# Shaping a nanobody against a clostridial YopX family protein

The starting design was a 121-residue nanobody that sat against the C-terminal end of its target, a YopX family protein from an unclassified Clostridium.

Target sequence: MREIKFRVRNFETNKFEDLSNIIITIDGTGLEIYKNDGMVIDNYEINQYTNINDINGIELYEGDIVKCRECNITCKIIFSEGAMYMLEWNDNKWGNNEKHYYGLRAFTLEKVGDIYNNSDLLF

Starting nanobody: QVQLVESGGRLVQTGGSLRLSCAASGDTSGIDTMGWFRQAPGKEREFVAAILLRSGRTYYADSVAGRFTISRDNAKNTVALQMNSLKPEDTAIYYCAAIAILRNAKVDYYWGQGTQVTVSS

This is the structural model for those sequences.
């Protein structure tokens, strides 16, 4: 069975929430997130678990930054318009935003961070 | 869209100091990190310094550590690079760069036009 897991980045606190301290609700009107004390979290981003782990067994989420061992590049994990998780590598040397895409299983991956805490790695 | 404009590049003598500035304009609400890259003739663009705007945490390339200081003014969306003890090896076009973190885990990259720094012997 596919595991359904999320993580929540709270932009008010600039931290990932501890999942034991929040409730995520989904109904016909959308998604809402509460802390256990009843406080609404309304400035956030949610990332889904890809069902792929890195070489060290670390769960990989949308928005993680990984090193591709075979190609020695640093990528971020995205959810593409084709309804799949992919690696995105962006060559910014010339300011042209040339983007390259690879499948998550194309390479051996090592998590090195995420886009919220380690955006400097995407330079 | 975000626009980055550098200023302050000029000719200086070895051992001199120079301050570069970069101003961000447009839809700046998602900008998370700003920094500086440089490119010397015939070489690839290399990282110089970065600052995470929310925390103020800074990062430097080994080649400039202790000589360069990146700083921010969050009220004006401006970052500066103070360059001290300049060497001929610091001669390059210096580019301001920014990363914006957008919804759905999207990341946008922005670059300035560059400003020339020349360090004479």

Residues are numbered sequentially along each chain, not by an antibody scheme. All structures here were modeled, so every effect on binding is a prediction and not a measurement.

The target's F123 lay among binder residues T33, F37, F47, A50, A97 and I99. The binder's CDR3 loop covered the target's I115, Y116 and L122, while D32 and T33 in CDR1 hydrogen-bonded to the target's S119. Farther out, the binder's E44 formed a salt bridge with the target's K93.

Each trial made one or more replacements in the working design, the best nanobody so far, and was judged against it.

## The CDR3 loop

Trial 1 combined R103N and A105I, for a predicted loss of affinity. Binder R103 had only grazed the target's Y44 and E45, and A105 had lain lightly against the target's E45, G63, K76 and I115. The variant could not be placed reliably. Losing a positive charge near a glutamate or crowding the loop with isoleucine might have contributed, but the pair could not be separated.

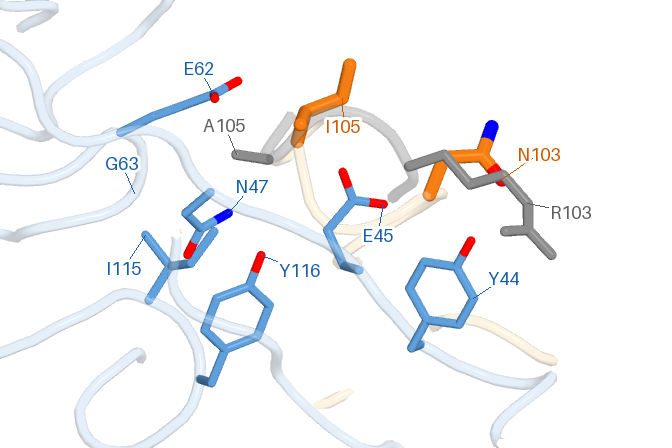
R103N and A105I, laid onto the earlier pose near target Y44, E45 and I115, with old side chains gray, new ones orange and target residues blue. Only one of the repeated predictions is pictured each time, with dashes for its possible hydrogen bonds; the description keeps to bonds found in a majority of the models.

In trial 2, A98K was expected to reduce affinity. The binder's alanine had made only marginal contact with the target's F123, and the lysine variant had no dependable pose. So faint a contact explained little, although a long, charged side chain might have disturbed the base of the loop.

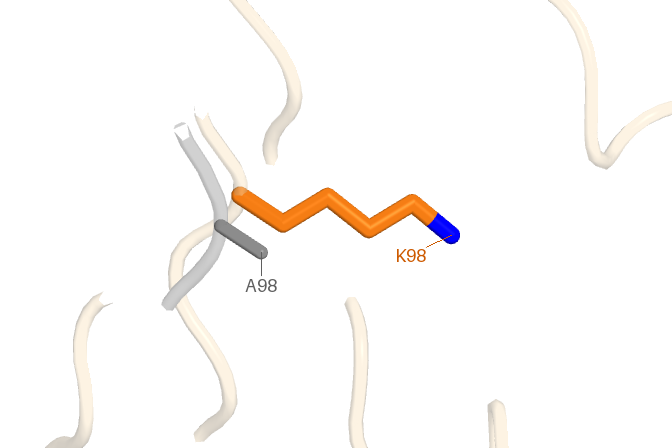
A98K, with no target residue close enough to be drawn.

V107Y, in trial 3, brought a predicted loss. The binder's valine had rested against the target's K76, I115 and L122, and with tyrosine the binding arrangement became uncertain. A site that accommodated a compact, branched side chain may have lacked room for a ring.

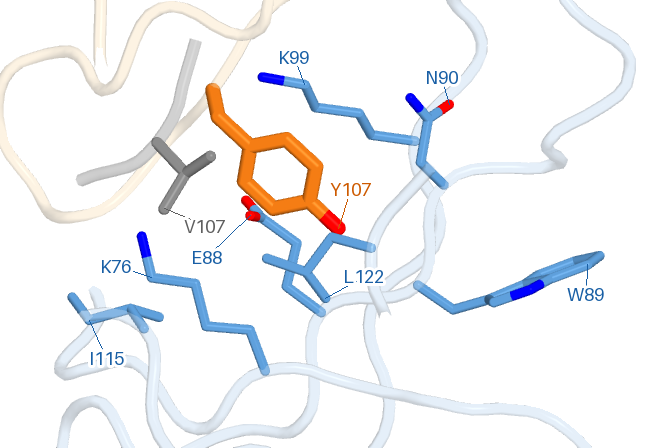
V107Y beside target K76, N90, I115 and L122.

## CDR2 and the residues around the target's L122

Trial 4 introduced L52W, which was expected to reduce affinity. Leucine in the binder's CDR2 had just brushed the target's N117 and D120. No convincing complex emerged with tryptophan, suggesting that extra bulk was a poor way to reach this polar surface.

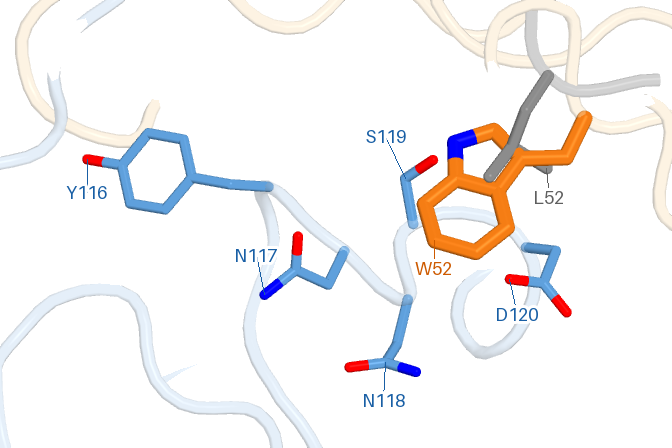
L52W next to the target stretch from Y116 to D120.

A predicted loss followed Y109N in trial 5. The binder's tyrosine had lain against the target's N90, N92 and L122, with its backbone hydrogen-bonded to the target's N97. The asparagine variant had no reliable placement. Since asparagine could in principle keep the backbone bond, the likelier cause was removal of the tyrosine's broad contact surface.

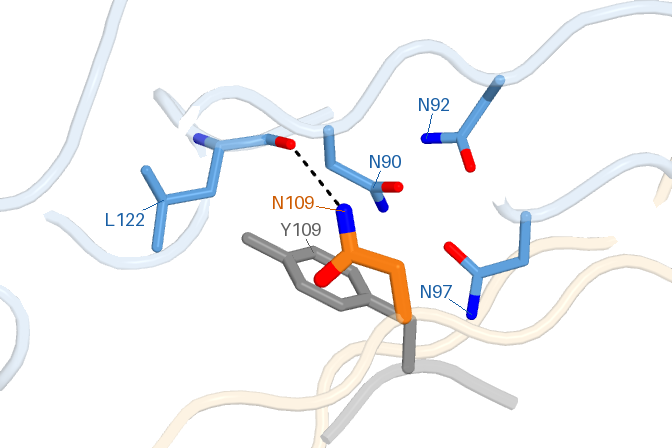
Y109N among target N90, N92, N97 and L122.

Trial 6 paired D32S with V107F and was also expected to reduce affinity. Binder D32 had hydrogen-bonded to the target's S119, and V107 had met the target's K76, I115 and L122. The new pose was uncertain. The result agreed with trial 3 in disfavoring a ring at 107, though the serine could have shared the blame.

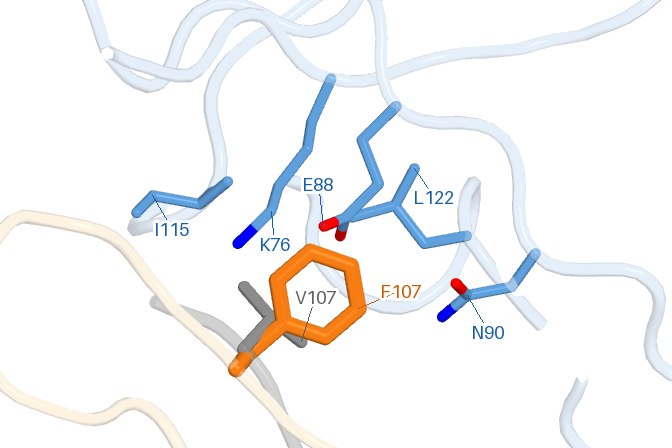
V107F near target K76, I115 and L122.

For I99K with Y109D, trial 7 gave a predicted loss. Binder I99 had nestled against the target's S119, L122 and F123, and Y109 had also touched that leucine. The variant found no secure position. Either replacement would have put a charge against a nonpolar surface, where shedding water is costly.

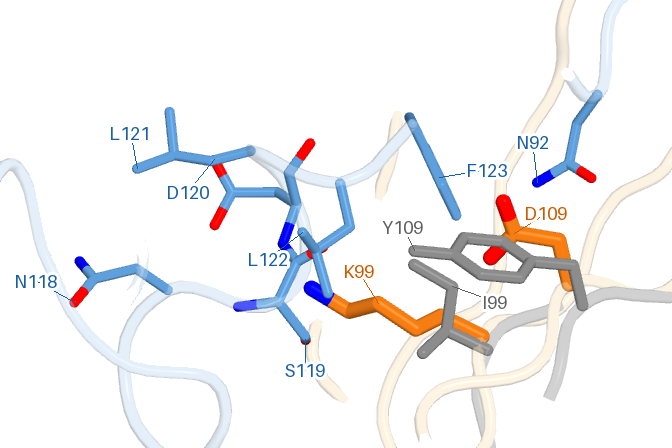
I99K and Y109D, laid onto the earlier pose near target N92, S119, L122 and F123.

Trial 8 revisited those positions with I99Y and Y109H, again with a predicted loss and no trustworthy pose. Both new side chains had rings, but tyrosine may have been too large for the isoleucine's place beside the target's L122 and F123. Histidine, smaller and more polar than tyrosine, may have covered the target's N90, N92 and L122 less well.

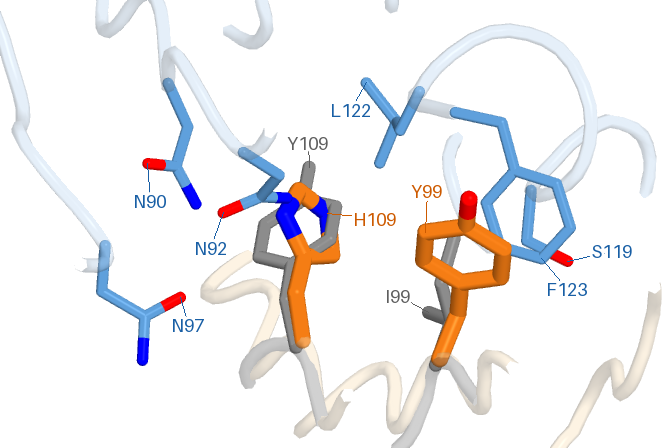
I99Y and Y109H, laid onto the earlier pose near target N90, S119, L122 and F123.

Together, I101N and Y109L were expected to reduce affinity in trial 9. Binder I101 had made nonpolar contact with the target's I115 and Y116, which asparagine was poorly suited to keep. Leucine preserved hydrophobicity at 109, but lacked the flat ring and hydroxyl. The complex could not be modeled with confidence, and neither replacement could be singled out.

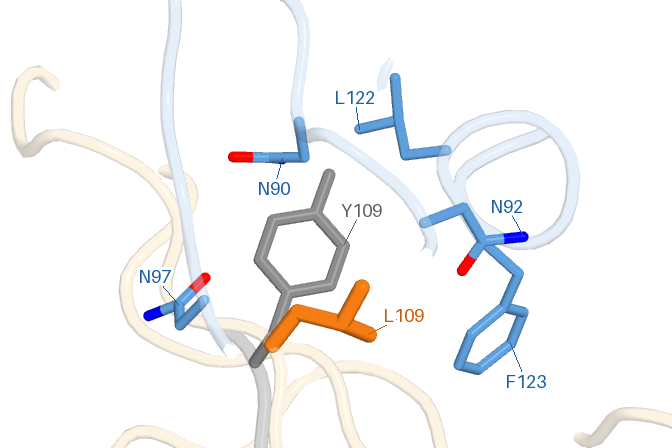
Y109L facing target N90, N92, L122 and F123.

## CDR1 and CDR2 beside the target's S119 and D120

Trial 10, T33E with R54F, produced a predicted loss. Binder T33 had hydrogen-bonded to the target's S119 and touched its F123, while R54 had bonded to the backbone of the target's F11. The variant's placement was doubtful. Phenylalanine has no side-chain hydrogen-bond donor, and glutamate might have been repelled by the target's nearby D120.

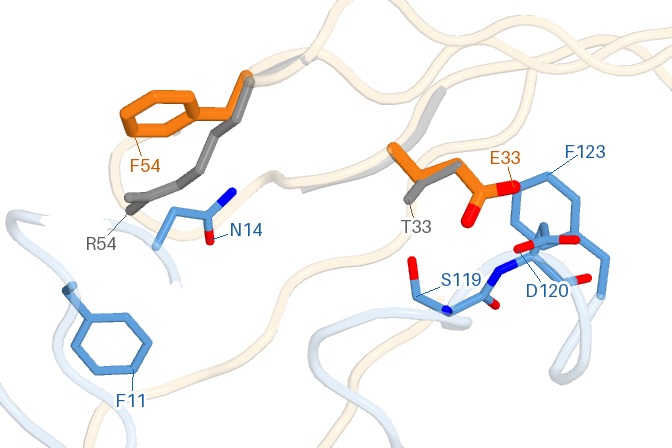
T33E and R54F, laid onto the earlier pose near target F11, N14, S119 and D120.

In trial 11, T33I and A97N were expected to reduce affinity. Both original binder residues had bordered the target's F123, and no clear pose survived their replacement. Isoleucine lacked the threonine hydroxyl that could bond to the target's S119, while asparagine brought a larger, polar group toward the phenyl ring. Either might have been responsible.

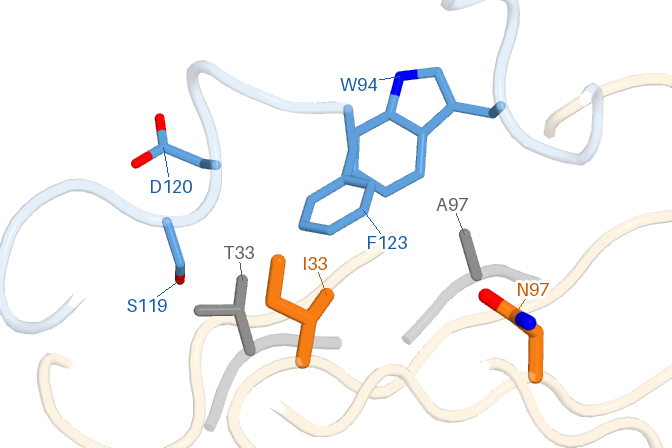
T33I and A97N near target W94, S119, D120 and F123.

L52R and Y109R gave a predicted loss in trial 12, with no well-supported complex. Arginine at binder position 52 might have seemed a partner for the target's D120, which leucine had scarcely reached. Any such benefit could have been masked by removing the tyrosine from the target's N90, N92 and L122, a loss that was unfavorable by itself in trial 5.

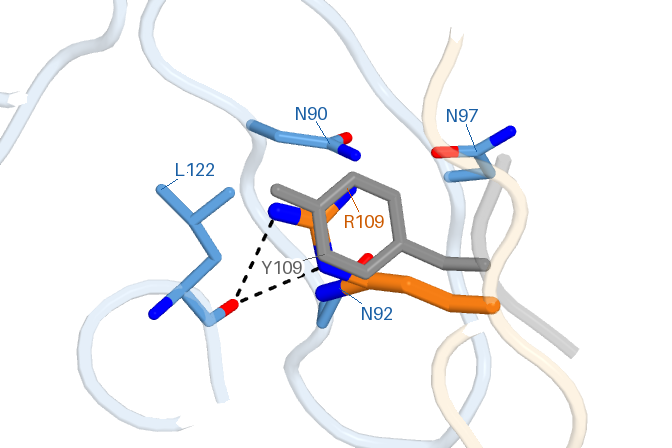
Y109R beside target N90, N92, N97 and L122.

## The surface around the target's I115

Trial 13 made the replacement I101V, for a large predicted gain. The binder's isoleucine had touched the target's I115 and Y116, whereas valine touched only I115. Elsewhere, binder D32 settled against the target's S119, T33 gained a hydrogen bond to the backbone of the target's D120, and F37 reached the target's N92. Trimming one methylene group, while staying nonpolar, may have let the whole nanobody seat more closely. This variant became the working design.

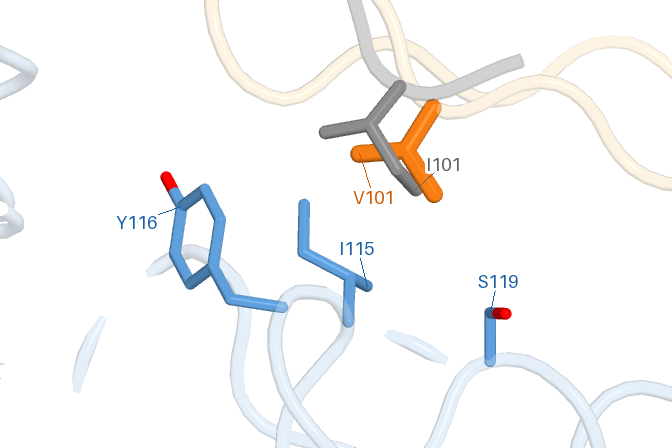
I101V near target I115, Y116 and S119.

Y59F and A105V, in trial 14, were expected to enhance affinity. At binder position 59, phenylalanine kept the tyrosine's contact with the target's D120. By this stage, the backbone of binder A105 had hydrogen-bonded to the target's E45 and K76. Valine retained the K76 bond, lost the E45 bond and added contact with the target's I115. Binder L52 also came to rest against the target's D120.

A modest increase in nonpolar bulk at 105 plausibly helped, but the gain belonged to the pair. The larger isoleucine of trial 1 had come with a different partner and background, so it set no firm size limit. Both replacements were carried forward.

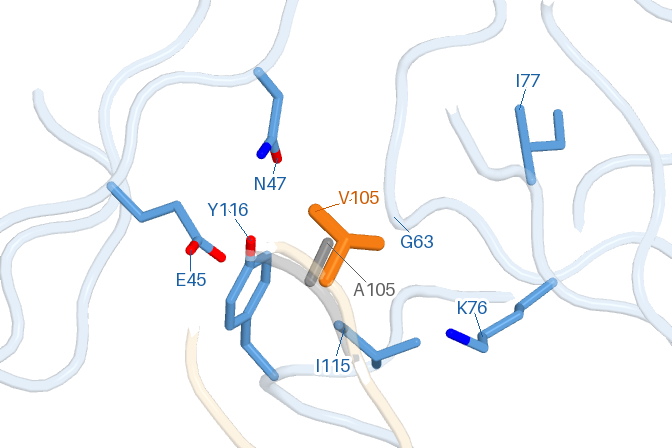
A105V among target E45, G63, K76 and I115.

Trial 15 combined A50G with V101H and brought a large predicted loss. Binder A50 had touched the target's F123, and V101 its I115. The variant had no credible pose. Glycine removed a methyl group from the pocket around the phenylalanine, and histidine put a bulky, polar ring where a small aliphatic group had been favored. Their separate costs remained unknown.

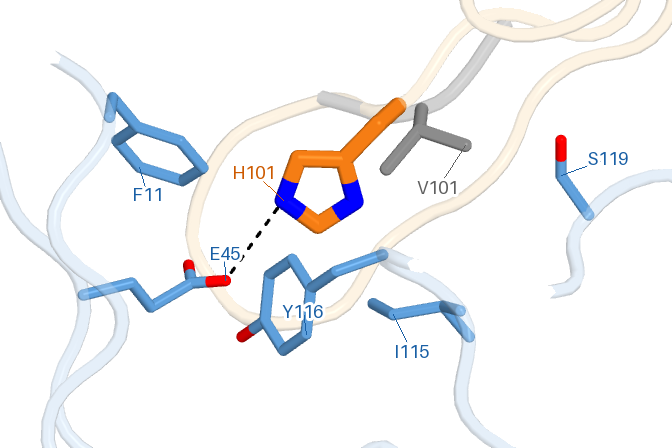
V101H near target F11, E45, I115 and Y116.

## The target segment from N117 to F123

A predicted gain came from L52N with R103P in trial 16. Binder L52 had simply leaned on the target's D120. Asparagine kept that contact and added hydrogen bonds to D120 and to the backbone of the target's N117. Its short amide apparently suited this polar site, where the larger tryptophan and arginine had appeared only in less favorable variants.

Binder R103 had by then touched the target's F11 and bonded to its N43. Proline gave up both and only skimmed the target's E45. However, binder V105 recovered the backbone bond to E45, and binder D108 gained a hydrogen bond to the target's N97 and a salt bridge with the target's K99. Proline may have steadied CDR3, though neither replacement was tested alone. Both entered the working design.

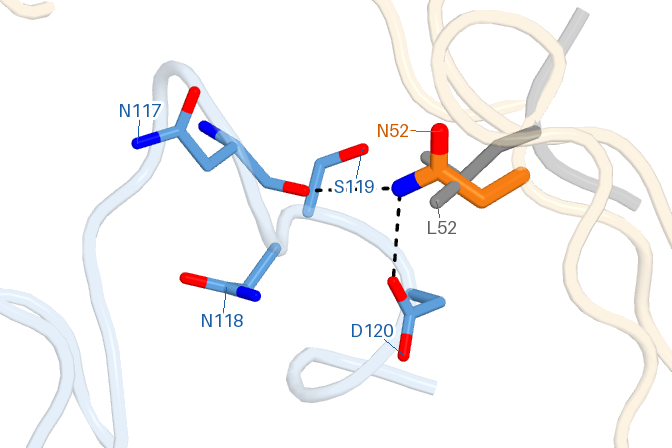
L52N beside target N117, N118, S119 and D120.

In trial 17, G35D and Y109H were expected to reduce affinity greatly. Binder G35 had sat at the fringe of the target's F123. Y109 now spanned the target's N90, N97, K99, L122 and F123, bonding through its own backbone to N97 and also to the backbone of L122. The variant could not be positioned with any certainty. Histidine probably could not match that reach, and aspartate may have forced a charge into the nonpolar pocket.

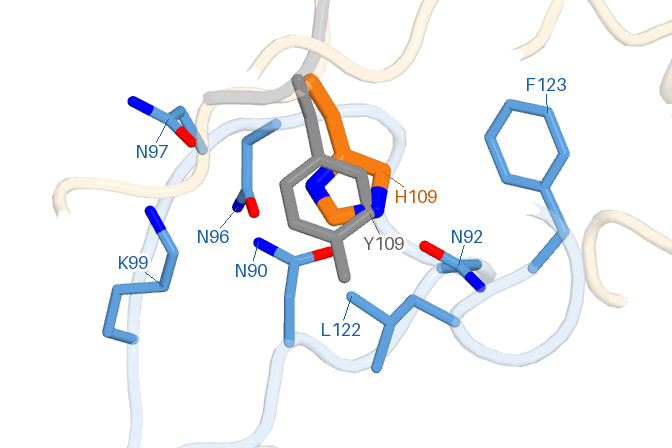
Y109H, laid onto the earlier pose near target N90, N97, K99, L122 and F123.

## The whole interface

The best design came from trial 16 and carried L52N, Y59F, I101V, R103P and A105V. It had a confidently modeled interface and a large predicted gain over the start.

Final nanobody: QVQLVESGGRLVQTGGSLRLSCAASGDTSGIDTMGWFRQAPGKEREFVAAINLRSGRTFYADSVAGRFTISRDNAKNTVALQMNSLKPEDTAIYYCAAIAVLPNVKVDYYWGQGTQVTVSS

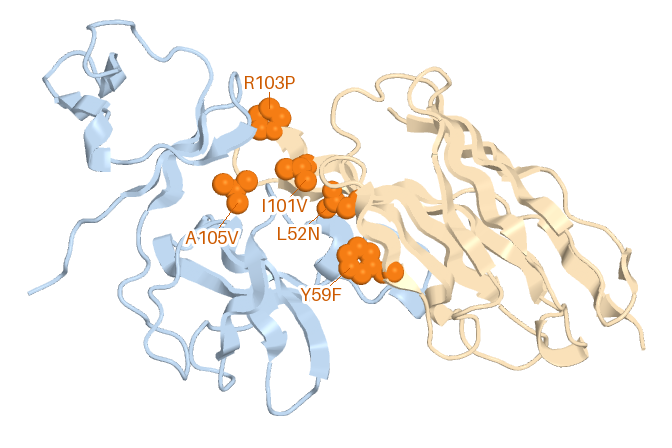
The final complex, with the target pale blue, the binder pale orange and side chains that differ from the start as orange spheres.

The predictions favored a snug, uncharged pocket for the target's L122 and F123. On the binder, this meant aromatic F37 and F47, small G35, A50 and A97, and aliphatic I99. Tyrosine at binder position 109 stood out, since every variant lacking it had a predicted loss, although only one tested that position alone.

Against the target's I115, the models favored compact, branched side chains, with valine at binder positions 101, 105 and 107. The evidence was most direct at 101 and 107. The polar rim, including the target's N117, S119, D120, N97 and K99, was matched by short hydrogen-bonding residues at binder positions 32, 33, 52 and 108.

The predictions argued against large rings at 52 and 107, lysine at 98 and, less directly, polar groups at 101 or charges beside the target's L122 and F123. They favored close fit over added bulk, with hydrogen-bonding groups placed where the target offered a partner.